A proline sits in a loop between a helix and a strand of the target, a response regulator from Sphingobacterium. Our nanobody was modelled against this stretch. Nothing was measured in the laboratory: structures and binding effects alike are computed predictions.

The target sequence: MKNLIIILFGKNEEILHTLQRIITGTSGWQAVIQQDLSTCKKYLSSYPVDILLLSSGLSTLEETEIMDHLSYLDHPIGLIKHYGGGSGLLKNEIYSLFPDLIPSK

The starting nanobody: QVQLVESGGGLVQAGDSLRLSCAASGRGFNFDAMGWFRQAPGKERERVASIGWFSGSTDYADSVKGRFTISRDNAKRTLYLQMNTLKPEDTAVYYCAATSYSGKDYWGQGTQVTVSS

A model of the two together, with the target as the first chain:
């Protein structure tokens, strides 16, 4: 069973807290909310992170800068652009990055 | 900063198989996708196959479906193309390519594949 650390980067607090609750409902999955570009970049450079999730409210410049930053890091991090959708879509997006985590039937 | 180096090309006969490799090195190993492209003399470069780097989702040009298989090893940061049942029309320079999350493209120098009849 794999532990996941997911950064939720966006500006809408209600959406971010909803996504965080959905993620942490799965055992071993953690979500870290980030709303500031500079702080988000520092966190990505300093700590292990498996997924960066982009939520609503980011400017085009912020999206471009964080995606450029992510691409040049020296450890693997997946990207999800989650500008809408419910808990089912979120898990599907995560399983698309990590198919081995899909529960066996 | 990111370097892609292809290997495994060569001269083979029709019906033979070849396996191409592409090693990714340098800083910044997080790709949105990687793929293989080819360019025959006097023709435009065409996509052969692509793979989502983390997801493993694949897509193939119609001309190679069923004969070619793209795969990757994330731990070795290596992309593969298994080419079976090669035909003279597969003769080309084969290029490895990667696309970053921000849409920047990286290309290898290419490896020659020549298929004689």
């Amino acid at each position: 069973m794999k532990n996941l650390i997911i950064i939720l980067f966006g500006k809408n607090e209600e959406i971010l807290h909803t996504l965080q609750r959905i993620i942490t409902g799965t055992s071993g999955w953690q979500a870290v909310i980030q709303q500031d570009l500079s702080t988000c970049k520092k966190y990505l450079s300093s700590y292990p992170v498996d997924i960066l999730l982009l939520s609503s409210g980011l400017s085009t410049l912020e999206e471009t800068e964080i995606m450029d930053h992510l691409s040049y890091l020296d450890h693997p991090i997946g990207l999800i652009k989650h500008y809408g959708g419910g808990s089912g879509l979120l898990k599907n997006e995560i399983y698309s990055l990590f198919p081995d985590l899909i529960p066996s039937k | 900063q990111v370097q892609l180096v292809e290997s495994g090309g060569g001269l083979v006969q029709a019906g033979d198989s070849l396996r191409l490799s592409c090693a990714a090195s340098g800083r910044g190993f997080n790709f949105d996708a990687m793929g293989w492209f080819r360019q025959a003399p006097g023709k435009e470069r065409e996509r052969v196959a692509s793979i989502g780097w983390f997801s493993g989702s694949t897509d193939y040009a119609d001309s190679v479906k069923g004969r070619f298989t793209i795969s990757r090893d994330n731990a070795k940061r290596t992309l593969y193309l298994q080419m079976n049942t090669l035909k003279p029309e597969d003769t080309a320079v084969y290029y490895c390519a990667a696309t970053s999350y921000s849409g920047k493209d990286y290309w290898g120098q290419g490896t020659q594949v020549t298929v004689s009849s």

Numbering runs sequentially along each chain, without an antibody scheme. That proline is Pro76, and every residue named from 61 to 98 is the target's; all others are the binder's. Each round changed the best design so far, the parent.

## Round 1

We begin with N30P+S100Q+K104R. Asn30, in CDR1, hydrogen-bonded to the target backbone at Leu70, His75 and Ile77 and rested against Pro76. In CDR3, Ser100 grazed Ser71 and Lys104 had no stable partner. The calculation strongly disfavored the variant and could not place it reliably. Proline cannot donate hydrogen bonds, which may have contributed.

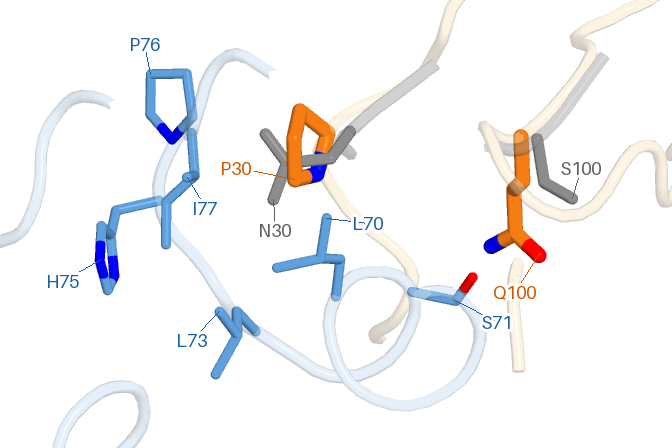
N30P and S100Q near Leu70, His75 and Ile77, with old side chains gray, new ones orange and target residues blue. The close-ups each come from a single predicted structure, whose polar contacts are dashed; the text follows the consensus of the predictions, so the two can differ.

## Round 2

Next came N30S+S55F+Y101Q. Besides Asn30, this replaced CDR2's Ser55, which brushed Ser96 and Leu97, and CDR3's Tyr101, which lay against Met67, Leu70 and Leu79 while hydrogen-bonding to Ile77's backbone. The predicted loss was large, with no dependable pose. Serine has less reach than asparagine, and glutamine probably suits a greasy patch poorly.

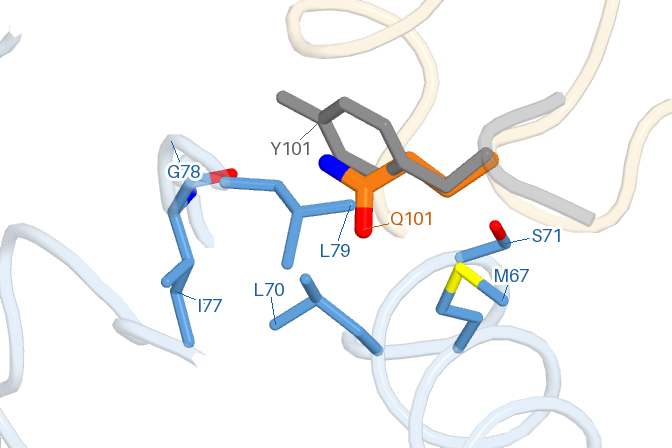
Y101Q overlaid on the parent's pose, near Met67, Leu70 and Leu79.

## Round 3

F54M+S55Y+S100P altered the two lightly touching serines and CDR2's Phe54, which covered the target's Pro76, Ile77 and Gly78. It was inferior by the score, its placement uncertain. A flat ring may fit proline and glycine better than flexible methionine does.

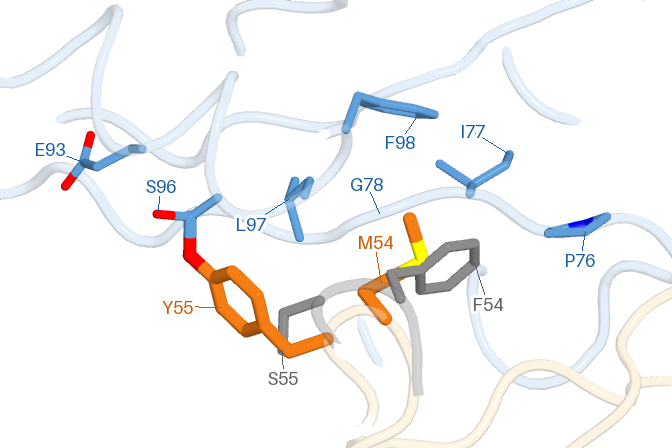
F54M and S55Y near Pro76, Ile77, Gly78 and Leu97.

## Round 4

Y101L+S102T changed the tyrosine on the hydrophobic patch and Ser102, which hydrogen-bonded to the target's Asp68. It was computed to be very unfavorable, and no convincing complex emerged. Threonine keeps a hydroxyl but leucine has none, so the missing bond to Ile77 is one suspect.

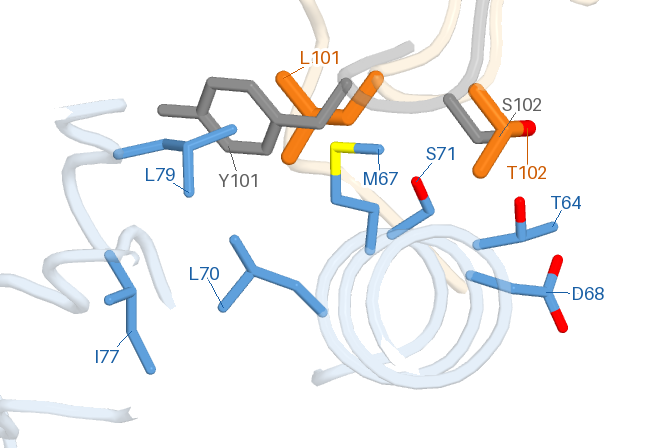
Y101L and S102T near Met67, Asp68, Leu70 and Ile77.

## Round 5

Y101L+Y106N paired the same tyrosine replacement with a change at Tyr106, which made no lasting contact. Another large predicted loss followed, again without a trustworthy pose. The shared leucine was the likelier cause, suggesting that hydrophobicity alone was insufficient.

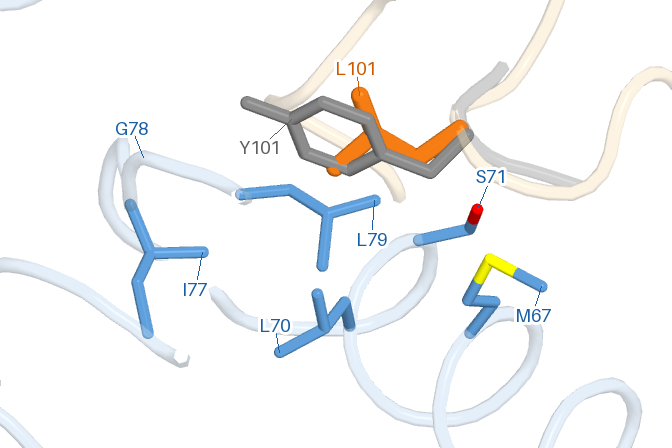
Y101L near Met67, Leu70 and Leu79.

## Round 6

F54Q+Y101I replaced the ring over Pro76 and the ring beside Leu70. The variant was far inferior by the score and found no clear placement. Giving up both broad aromatic surfaces probably cost too much packing.

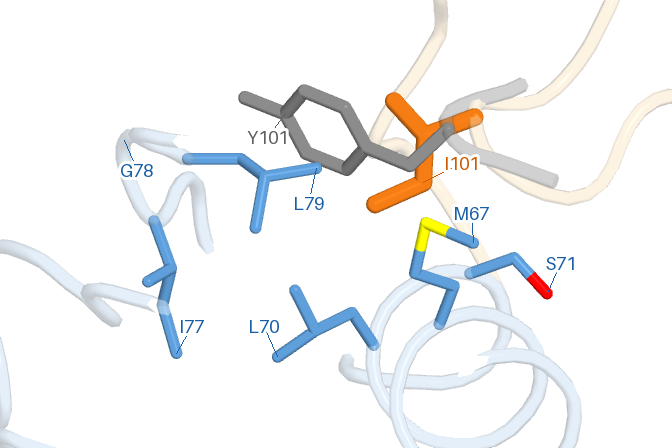
Y101I near Leu70, Ile77 and Leu79.

## Round 7

D32Q+F54Y+Y101I revisited those two rings and added Asp32, which had no steady partner. The calculation heavily disfavored it, leaving the pose unresolved. Position 54 stayed aromatic this time, so suspicion fell mainly on the short, branched isoleucine at 101.

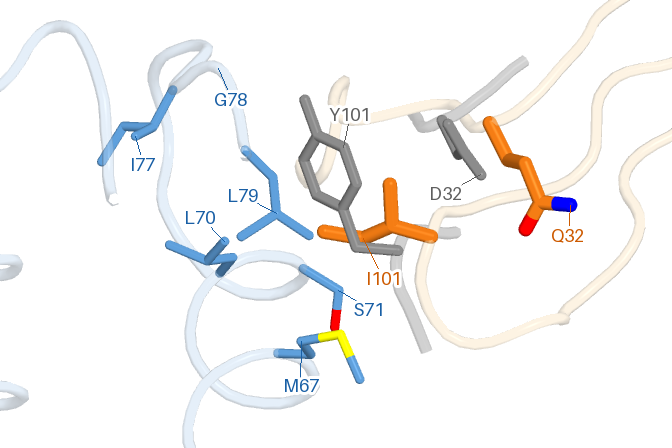
Y101I and D32Q, with the target's Met67, Leu70 and Leu79.

## Round 8

In S100N+Y101M+K104W, Tyr101 was the only replaced residue with substantial target contacts. The result was computed to be strongly unfavorable, with no reliable binding geometry. Methionine is long and greasy but cannot supply tyrosine's hydroxyl; the bulky tryptophan may also have interfered.

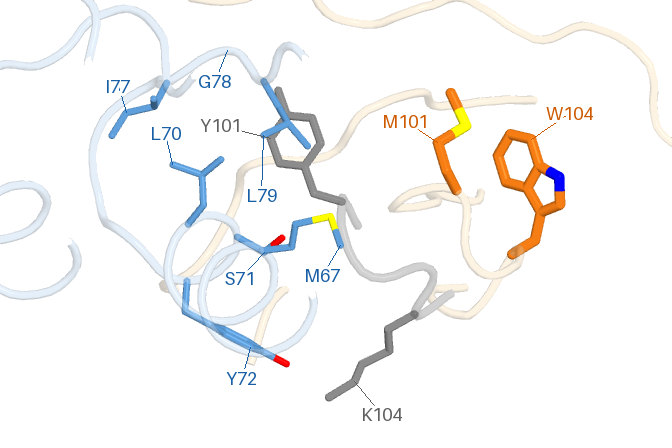
Y101M and K104W overlaid on the parent's pose, near Met67, Leu70 and Tyr72.

## Round 9

N30M+S55T exchanged the backbone-binding asparagine and the serine that skimmed Ser96 and Leu97. This was a predicted gain and became the parent. Met30 nestled against the target's Ser71, His75 and Pro76, hydrogen-bonding to Ser71 through its own backbone. Thr55 packed against Leu97, plausibly using its extra methyl group. Phe29 also reached Ser71 and Tyr72, and Phe54 reached Phe98. The broader packing may have outweighed asparagine's lost bonds.

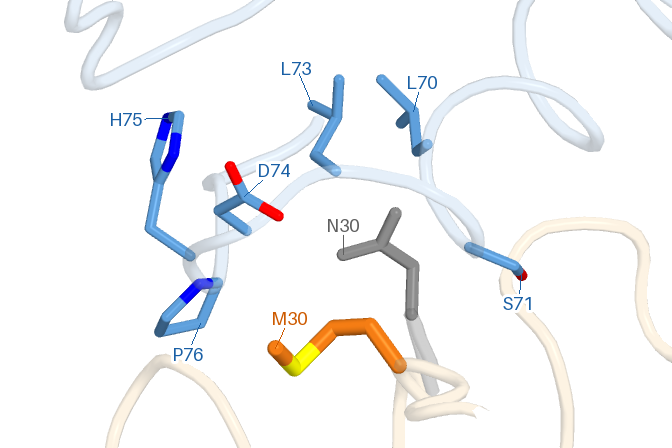
N30M, with the old binder overlaid on the new pose, near Ser71, His75 and Pro76.

## Round 10

G28M+M30N changed Gly28, which had no persistent contact, and returned the methionine beside Pro76 to asparagine. The calculation strongly favored the pair, and both were carried forward. Met28 lay against the target's Ser71 and Tyr72. Asn30 bonded to the backbone at Leu70, Leu73 and His75 while keeping the main-chain link to Ser71.

Around them, Arg27 met Tyr72, and Phe29 traded its earlier packing for contact with Asp74 and a main-chain bond to Ser71. Tyr101 lost some packing on Ile77. CDR1 now combined nonpolar cover with backbone recognition, a plausible explanation, although neither change was tested alone.

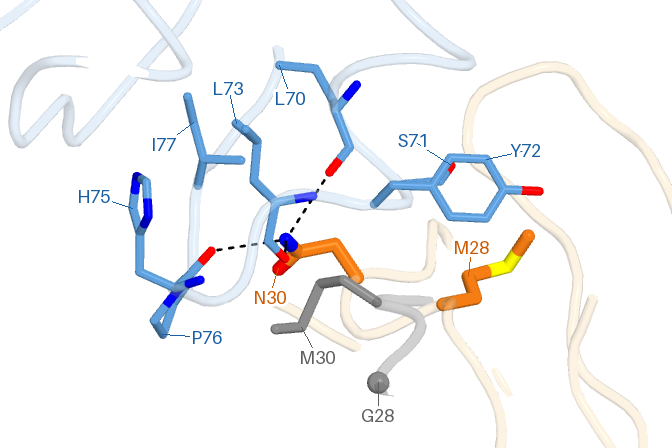
M30N and G28M near Leu70, Ser71, Tyr72 and His75.

## Round 11

F54L+Y101A+S102F replaced Phe54, now spanning Pro76 to Gly78 plus Leu97 and Phe98, along with Tyr101 on its patch and Ser102 at Asp68. The predicted loss was severe and the pose indeterminate. Alanine would leave the patch uncovered, and phenylalanine offers aspartate no hydrogen bond.

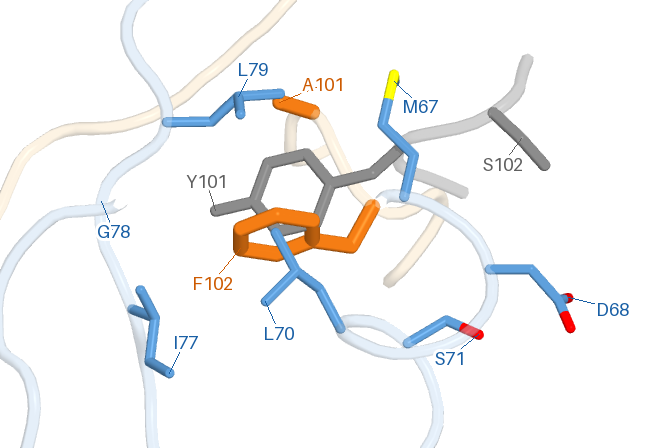
Y101A and S102F near Met67, Asp68 and Leu70.

## Round 12

F29Y+N30D changed two CDR1 residues bonded to Ser71's main chain; Phe29 also touched Asp74, and Asn30 held the backbone nearby. The variant was far inferior by the score, without a credible pose. Aspartate resembles asparagine in shape, but its negative charge would likely be repelled by backbone carbonyls.

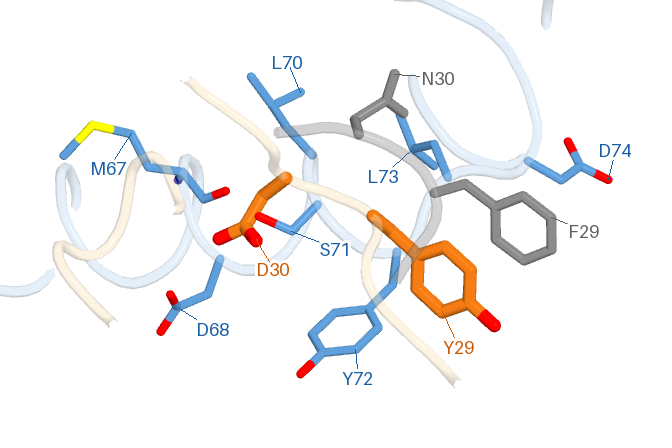
F29Y and N30D overlaid on the parent's pose, near Leu70, Ser71 and Asp74.

## Round 13

M28G+F54G+S102T removed the side chains covering Tyr72 and Pro76 and enlarged Asp68's partner. It was computed to be highly unfavorable, and the binder shifted. Both glycines merely skimmed the target, while Thr102 touched Met67 and Asp68 without the hydrogen bond. Trp53 took over the Pro76 to Gly78 surface, but Phe29 and Thr55 lost contacts. That surface seems to attract a ring, though the substitute did not rescue the design.

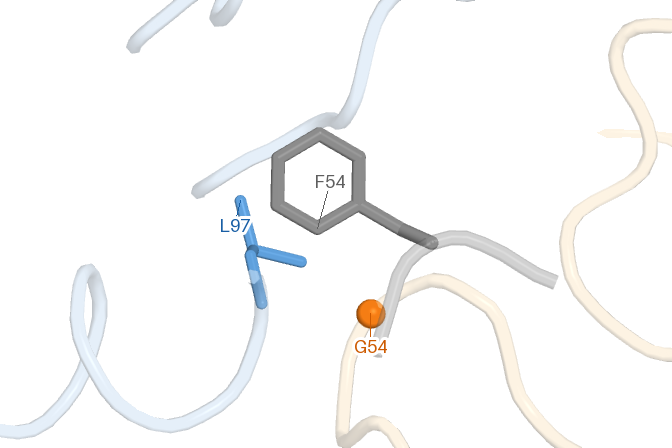
F54G, with the old binder overlaid on the new pose, near Leu97.

## Round 14

G52F+T58P+D105P changed two CDR2 residues and one in CDR3, none in steady contact with the target. The variant was superior by the score and became the parent. The new residues also stayed clear of the target, and Asn30 lost its bond to Leu73. Contacts do not explain this result; the prolines may have stiffened the loops.

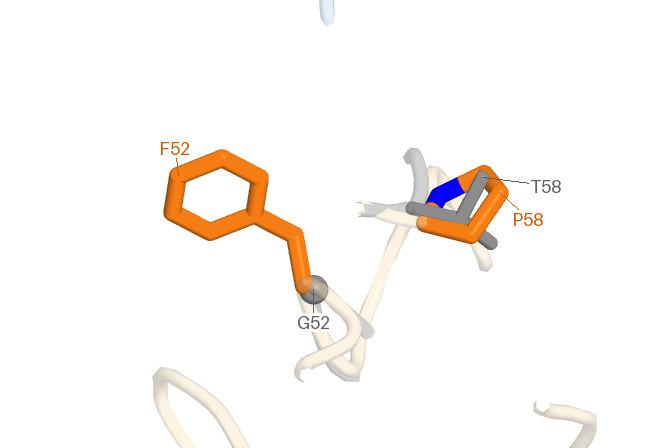
G52F and T58P, with no target residue close enough to draw.

## Round 15

N30W+K104R replaced Asn30, now bonded to the backbone at Leu70, Ser71, His75 and Ile77, and Lys104, which in this parent formed a salt bridge with Asp68. The calculation disfavored it. Trp30 packed against Ser71, His75 and Pro76 and bonded to Ser71, Leu73 and His75. Arg104 lost the bridge despite keeping the charge, and Phe29 lost its packing, while Ser102 gained Thr64 and Met67. Tryptophan was accommodated, then, but perhaps at its neighbor's expense.

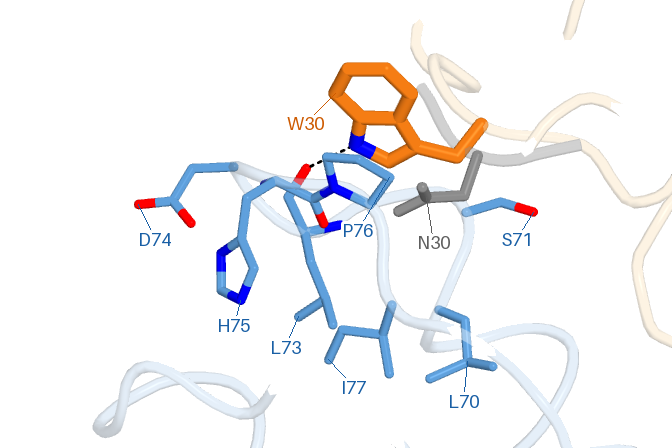
N30W near Ser71, Leu73, His75 and Pro76.

## Round 16

Y101E+S102R put charges in place of the tyrosine against Leu70 and the serine bonded to Asp68. A large predicted loss resulted, with no settled pose. Arginine could in principle pair with aspartate, but burying glutamate among hydrophobic residues was probably costly.

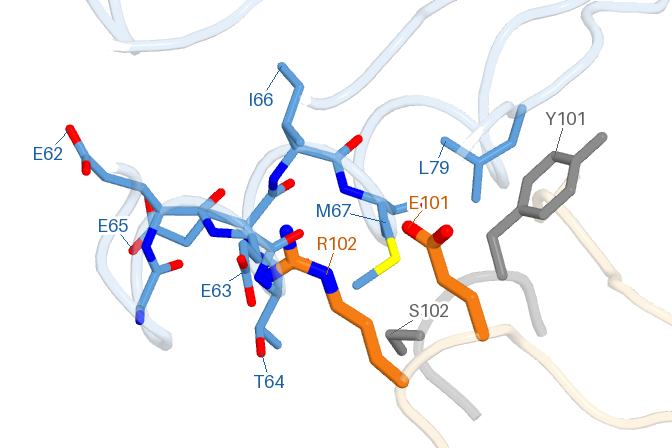
Y101E and S102R overlaid on the parent's pose, near Thr64, Met67 and Leu79.

## Round 17

M28G+T55S+Y101I altered the residues resting on Tyr72, Leu97 and the Leu70 patch, respectively. It was strongly disfavored by the calculation and could not be positioned with confidence. Trimming three contacts at once likely left too little to hold the binder.

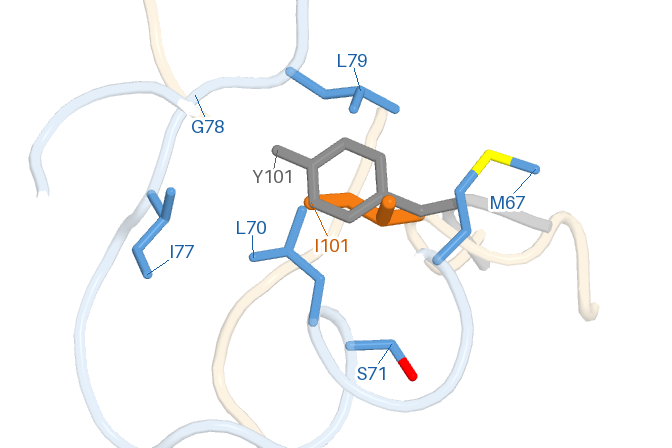
Y101I near Met67, Leu70 and Leu79.

## What the target asks of a binder

The best design came from round 14. It carried G28M+G52F+S55T+T58P+D105P, was far superior to the start by the score, and had a confidently predicted interface.

Its sequence: QVQLVESGGGLVQAGDSLRLSCAASGRMFNFDAMGWFRQAPGKERERVASIFWFTGSPDYADSVKGRFTISRDNAKRTLYLQMNTLKPEDTAVYYCAATSYSGKPYWGQGTQVTVSS

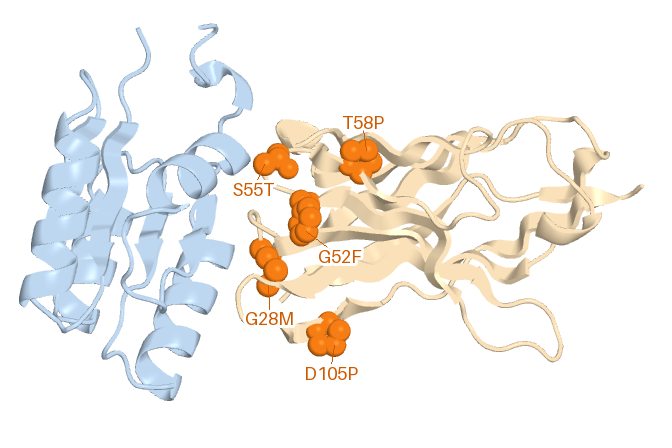
The final complex, with the target pale blue, the binder pale orange and side chains differing from the start as orange spheres.

The predictions favor two aromatic anchors: Tyr101, covering the target's Met67, Leu70 and Leu79 while bonding to Ile77's backbone, and Phe54, spread over Pro76 to Gly78, Leu97 and Phe98. Every variant replacing either lost ground, though always with other changes present.

At position 30 they favor a neutral hydrogen-bond donor, asparagine, facing the target's exposed backbone, although methionine was workable. Beside it, Phe29 and Met28 supply nonpolar cover from Ser71 to Pro76. Elsewhere, the modelled interface uses a small threonine at 55 against Leu97, and Ser102 and Lys104 as polar and positive partners for Asp68.

The calculations argue against shrinking the anchors, putting negative charge at 30 or 101, or assuming that a similar side chain will preserve a contact. They also suggest that loop positions away from the target are worth exploring.